# Antibody mutations at a helix and strand of S-adenosylmethionine decarboxylase

A lysine projects from a helix of bacterial S-adenosylmethionine decarboxylase, within reach of both chains of an antibody Fv. VL faces that helix, while CDR-H3 of VH pairs with a neighboring strand, backbone to backbone.

Target: MPYKRIVIDGVRHYGKHVILTASGCNAALLEKVKIADFCRDMVKRIDMVAFGEPFVERFGDGDEVGISAVQLIQTSAITIHTNDEARDMYLDVFSCKDFEADAVVQAVKDWFAPAGIESQTLLRK

Starting Fv: VH: EVQLVESGGGLVQPGGSLRLSCAASGFQARSQYMNWVRQAPGKGLEWVGEIGSKSSSYTTHYAESVKGRFTISRDDSKNSLYLQMNSLKTEDTAVYYCARQFWLKIENDPPIYDIDPWGQGTTVTVSS VL: DIVMTQTPLSLSVTPGQPASISCKSSQSLLLSDGTSYVNWVLQKPGQSPQRLIYEVSYRASGVPDRFSGSGSGTDFTLKISRVEAEDVGVYYCMQGIGPITFGQGTKLEIK

That lysine is Lys109. Antibody residues carry the label VH or VL and are numbered sequentially along each chain; unlabeled residues belong to the target. All structures and mutation effects are inferred from computational prediction rather than measured. Each step mutates the template, the best design so far, and is compared with it.

## Step 1: VL Y54N

VL Tyr54, a framework residue, hydrogen bonds to Gln106 and lies against Gln106 and Lys109. For the Y54N variant, predicted affinity rises, and it becomes the template.

Asparagine keeps the Gln106 bond but leaves Lys109, which also loses its salt bridge to VL Glu55. A smaller polar group may fit more easily, though the contacts alone do not explain the gain.

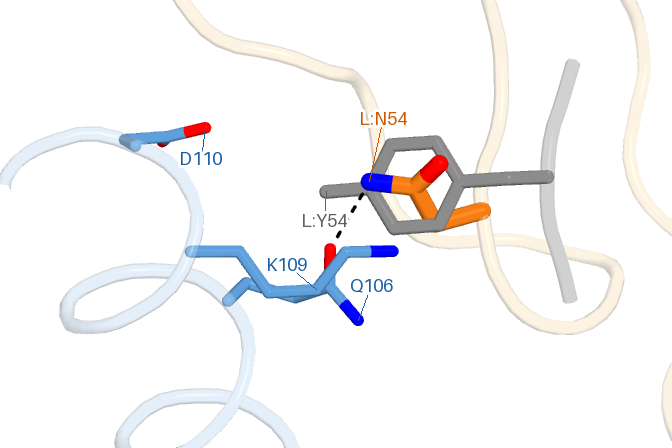
VL Y54N, with the old side chain gray, the new one orange, and target Gln106, Lys109 and Asp110 blue. Each close-up shows one of several predicted models, with close polar atoms joined by dashes; the discussion ignores those that don't recur across predictions.

## Step 2: VH Q32F

VH Gln32 in CDR-H1 rests on Ala115. In the Q32F variant, the modelled interaction is greatly strengthened, and the mutation is carried forward.

Phenylalanine covers both Pro114 and Ala115, and its ring probably suits this nonpolar patch better than an amide. Elsewhere, VL Tyr37 gains a hydrogen bond to Lys109, VH Arg100 loses its bond to the Ala113 backbone, and VH Phe102 leaves Ala115.

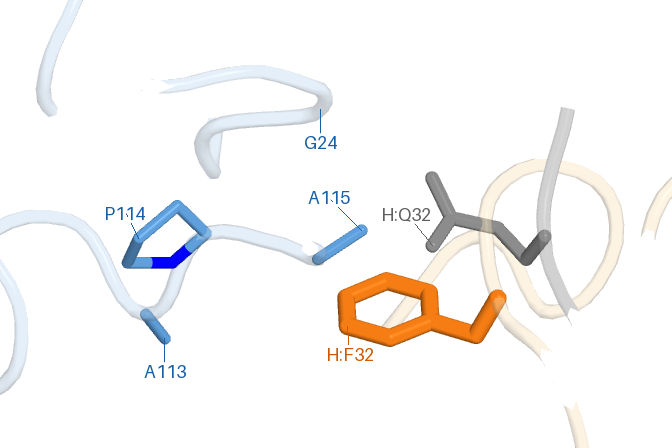
VH Q32F beside target Gly24, Ala113, Pro114 and Ala115.

## Step 3: VH I106T

VH Ile106 in CDR-H3 only grazes Ser119. The I106T variant is predicted to bind far worse, so isoleucine stays.

Threonine grazes Ser119 too, leaving the loss unexplained by contacts. Isoleucine may help hold the loop in shape.

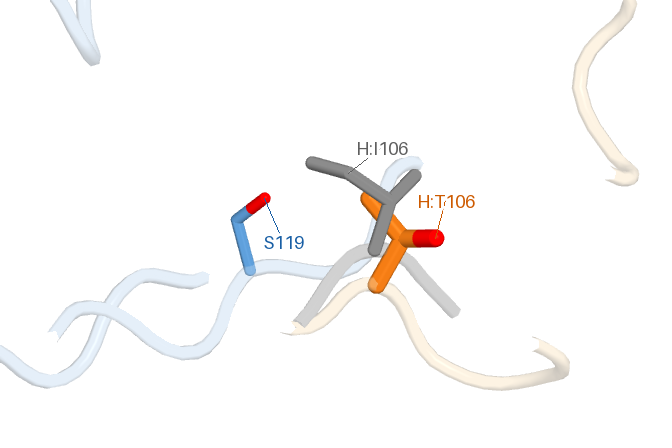
VH I106T beside target Ser119.

## Step 4: VL Y37E

VL Tyr37 in CDR-L1 hydrogen bonds to Lys109. The computed effect of Y37E is unfavorable for binding, and the template stands.

Glutamate could in principle pair with lysine, yet it makes no lasting target contact. Its shorter side chain may not put the charge within reach.

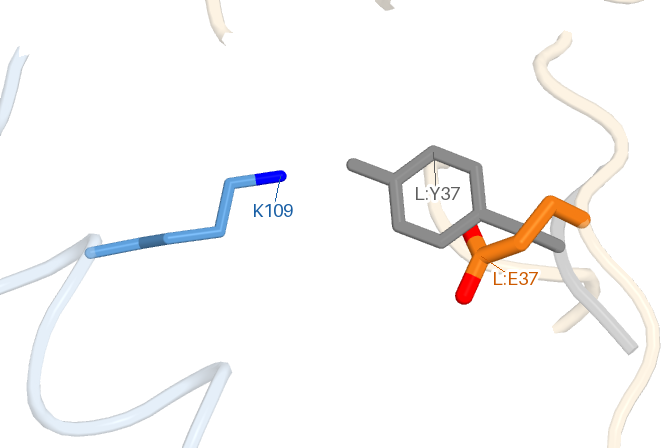
VL Y37E with target Lys109.

## Step 5: VL Y37T

Threonine now replaces the same VL Tyr37, the partner of Lys109. Predicted affinity stays about level, and the template keeps tyrosine.

Threonine also lacks a steady hold on the target. The hydrogen bond therefore appears dispensable, and its loss alone cannot account for the glutamate result.

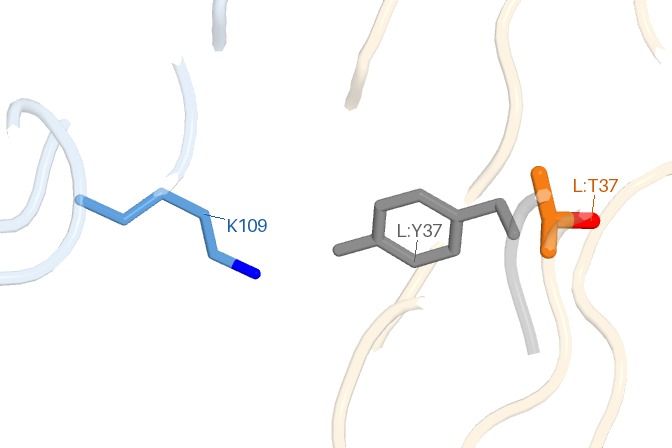
VL Y37T with target Lys109.

## Step 6: VL Y37L

Leucine is next in place of VL Tyr37 and its bond to Lys109. In the Y37L variant, the modelled interaction is greatly weakened, so tyrosine remains.

Like glutamate and threonine, leucine has no persistent target contact, so contacts do not explain their different outcomes. How each fits within the antibody may matter more.

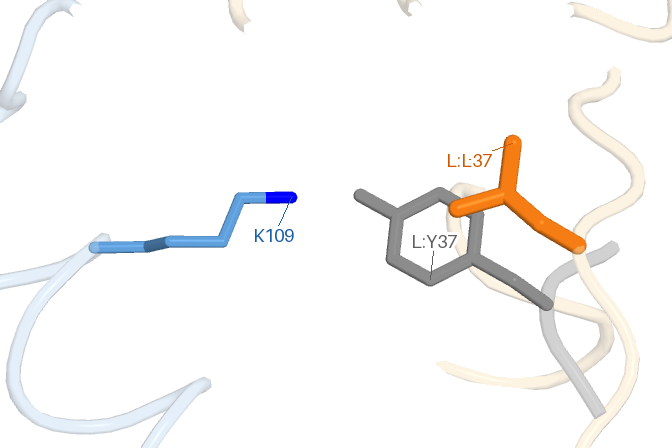
VL Y37L with target Lys109.

## Step 7: VH K105Q

VH Lys105 in CDR-H3 forms backbone hydrogen bonds with Ile117 and Ser119 and leans on Glu118. The K105Q variant is expected to bind about as well, and the template is unchanged.

Glutamine keeps all these contacts. Strand pairing uses the main chain, which probably explains why the positive charge can go, even beside Glu118.

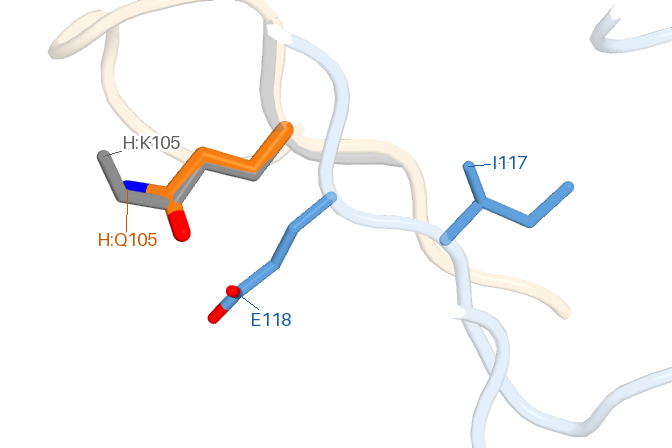
VH K105Q beside target Ile117 and Glu118.

## Step 8: VL T35S

VL Thr35 in CDR-L1 brushes Asp102. The computed effect of T35S is neutral for binding, and threonine is retained.

Serine, a methyl group smaller, makes no consistent contact. So marginal a touch apparently contributes little in this template.

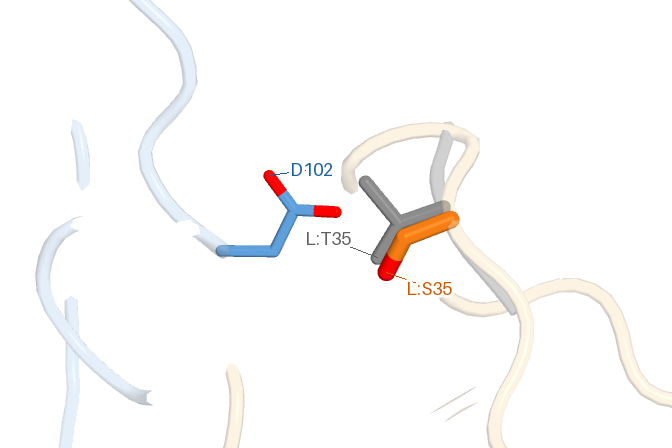
VL T35S with target Asp102.

## Step 9: VH W103L

VH Trp103 in CDR-H3 lies along the strand from Ala115 to Glu118, with backbone hydrogen bonds to Ala115 and Ile117. For the W103L variant, predicted affinity falls sharply, and tryptophan stays.

The variant cannot be placed reliably on the target, so its contacts are unknown. Leucine plausibly lacks the breadth to cover the strand as the indole ring does.

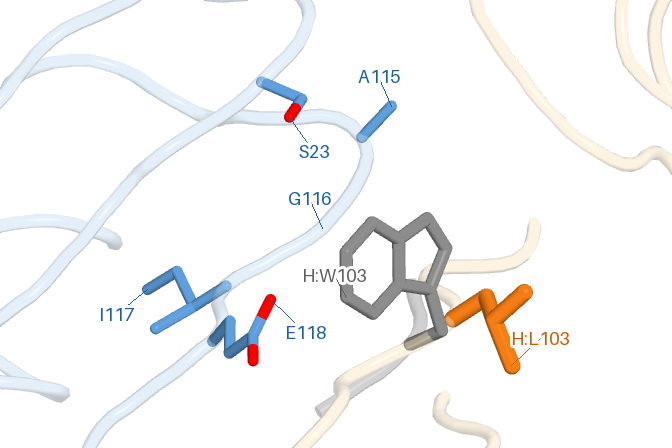
VH W103L laid onto the template's pose, with target Ser23 and Ala115 through Glu118.

## Step 10: VH F102M

VH Phe102 in CDR-H3 nestles among Lys109, Pro114, Gly116 and Ile117. In the F102M variant, the modelled interaction is weakened, and the mutation is set aside.

Methionine touches Ala115 instead. Lys109 trades its bond with VL Tyr37 for a salt bridge with VL Glu55, and VL Tyr58 stops pressing on Asp102. The rigid ring seems to span helix and strand better than a flexible chain.

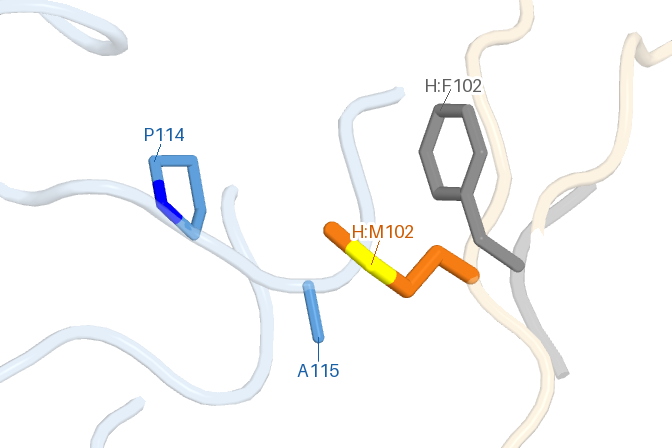
VH F102M near target Pro114 and Ala115, with the template laid onto the variant's pose.

## Step 11: VH E107N

VH Glu107 in CDR-H3 pairs with the Ser119 backbone, hydrogen bonds to the Thr121 backbone and rests against Gln120. The E107N variant is predicted to bind better and becomes the template.

Asparagine keeps the hydrogen bonds and gives up Gln120, while VL Thr35 settles against Asp102. A short, neutral amide may suit this end of the strand better than a longer acid.

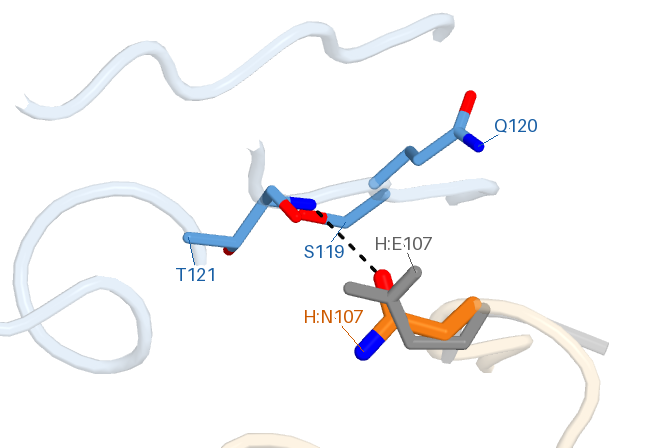
VH E107N beside target Ser119, Gln120 and Thr121.

## Step 12: VH N107T

The new VH Asn107 bonds to the backbone at Ser119 and Thr121. The computed effect of N107T is strongly unfavorable for binding, so asparagine remains.

No dependable arrangement of the complex emerges. Being small and neutral is evidently not enough: threonine branches near the backbone and may lack the reach that asparagine and glutamate have toward Thr121.

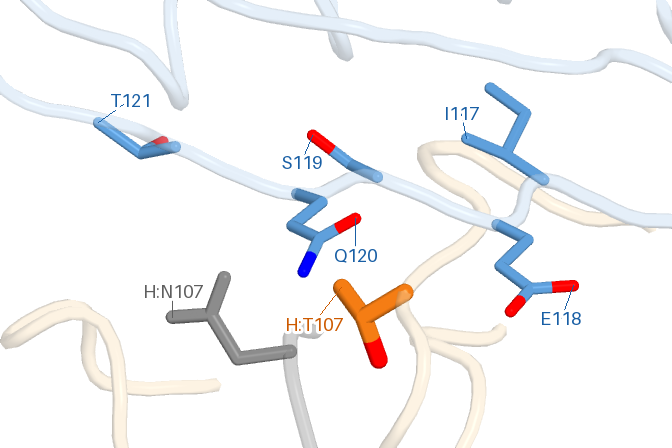
VH N107T laid onto the template's pose, with target Ile117 through Thr121.

## Step 13: VL N54S

In the current template, framework residue VL Asn54 simply sits against Gln106. For the N54S variant, predicted affinity stays about level, and asparagine is kept.

Serine only skims Lys109. VH Trp103 leaves Ala115, VH Leu104 leaves Val105, and VH Asp114 loses its salt bridge to Lys109. Small size may matter more at this position than any particular contact.

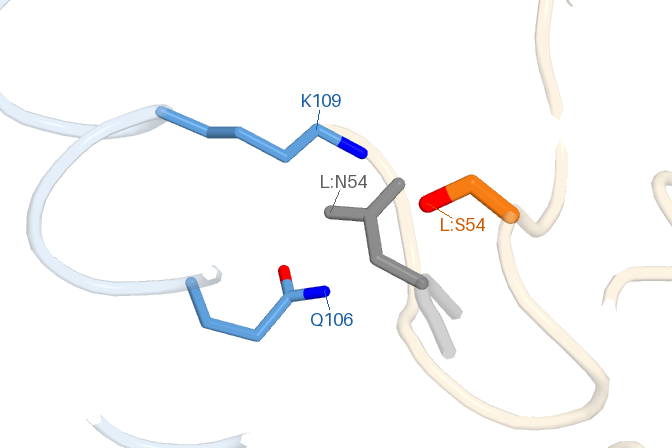
VL N54S with target Gln106 and Lys109.

## Step 14: VH Q28M

VH Gln28 in CDR-H1 scarcely reaches Arg87. In the Q28M variant, the modelled interaction is preserved, and the template does not change.

Methionine lies against Arg87. Meanwhile Lys109 parts from both VH Asp114 and the like-charged VL Arg51, and VL Tyr58 loses its bond to the Ala103 backbone. Gains and losses may cancel.

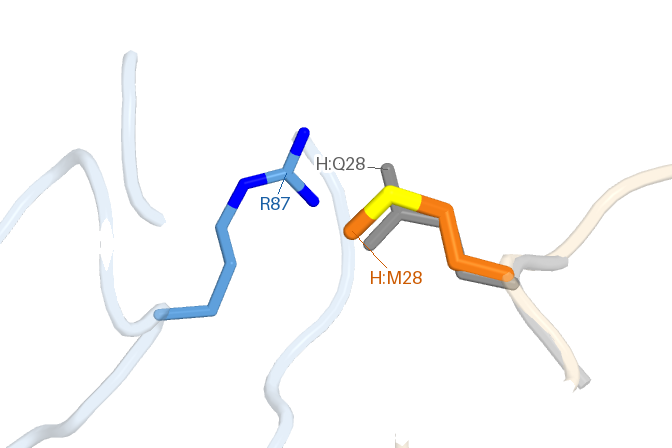
VH Q28M beside target Arg87.

## Step 15: VH F32N

VH Phe32 in CDR-H1 covers Pro114 and Ala115. The F32N variant is expected to bind worse, so phenylalanine stays.

Like glutamine earlier, asparagine reaches only Ala115, and the VH Arg100 bond to Ala113 returns. VH Phe102 shifts onto Ala115 and off Pro114, Gly116 and Ile117. Both amides thus point to the likely value of a ring over the proline.

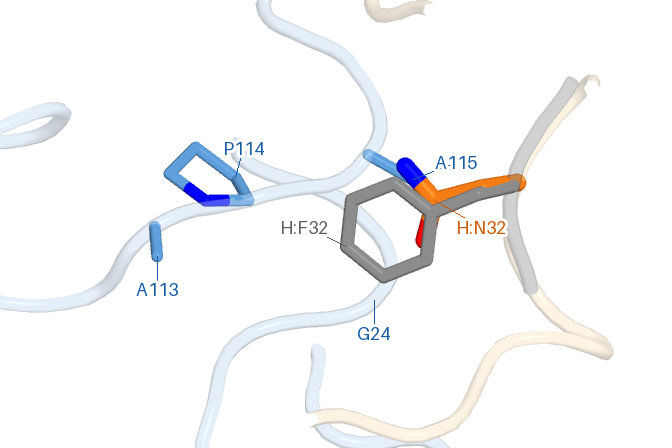
VH F32N beside target Gly24, Ala113, Pro114 and Ala115.

## Step 16: VH L104W

VH Leu104 in CDR-H3 touches Val105 and Ile117. The computed effect of L104W is unfavorable for binding, and leucine is retained.

Tryptophan contacts Lys109, Gly116 and Ile117, exactly the residues that VH Phe102 gives up as it moves to Ala115. The larger ring appears to displace its neighbor, and a new bond from VH Arg30 to the Glu85 backbone does not seem to compensate.

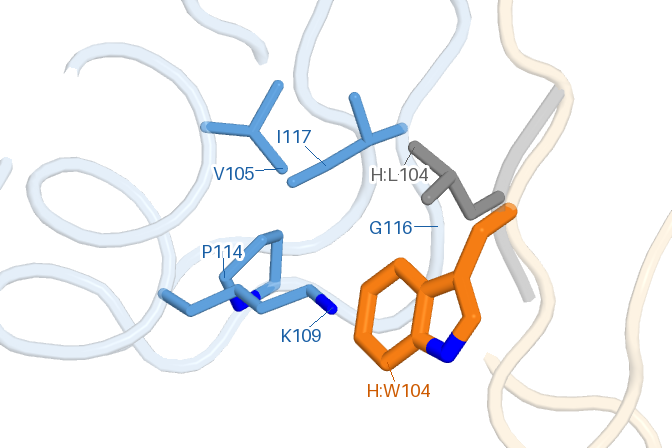
VH L104W with target Val105, Lys109, Pro114, Gly116 and Ile117.

## The design with VL Y54N, VH Q32F and VH E107N

The best design of the series carries these three mutations. It is predicted to bind far better than the starting Fv, and its interface is modelled with confidence.

Final Fv: VH: EVQLVESGGGLVQPGGSLRLSCAASGFQARSFYMNWVRQAPGKGLEWVGEIGSKSSSYTTHYAESVKGRFTISRDDSKNSLYLQMNSLKTEDTAVYYCARQFWLKINNDPPIYDIDPWGQGTTVTVSS VL: DIVMTQTPLSLSVTPGQPASISCKSSQSLLLSDGTSYVNWVLQKPGQSPQRLINEVSYRASGVPDRFSGSGSGTDFTLKISRVEAEDVGVYYCMQGIGPITFGQGTKLEIK

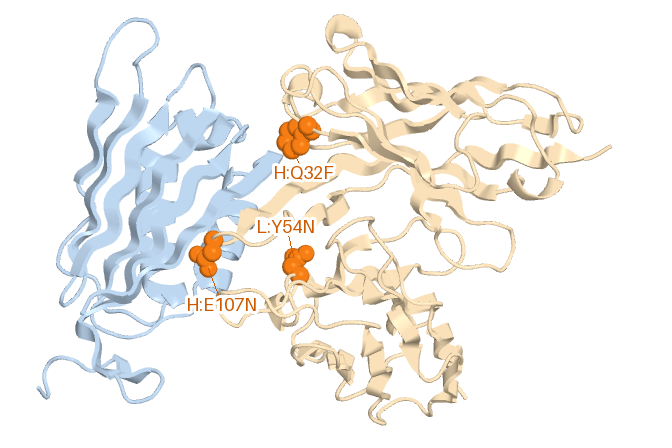
The whole complex, with the target pale blue, the Fv pale orange, and the side chains from VL Y54N, VH Q32F and VH E107N as orange spheres.

## What this target wants from a binder

The predictions favor a CDR-H3 that pairs with the target backbone between Ala115 and Thr121, through VH positions 103, 105 and 107. They prefer broad tryptophan at VH 103 and asparagine at VH 107, while VH 105 accepts lysine or glutamine. Around Pro114 they favor phenylalanine at VH 32 and VH 102, with the more modest leucine at VH 104 against Val105 and Ile117.

Along the helix, the favored contacts are more polar. A small polar residue suits VL 54, VL Tyr58 bonds to Asp102 and Ala103, and Lys109 meets VH Asp114, VL Glu55 and VL Tyr37, although no single bond to that lysine appears essential.

The predictions argue against replacing the aromatic rings at VH 32, 102 and 103, crowding VH 104, placing threonine at VH 106 or 107, or putting leucine or glutamate at VL 37.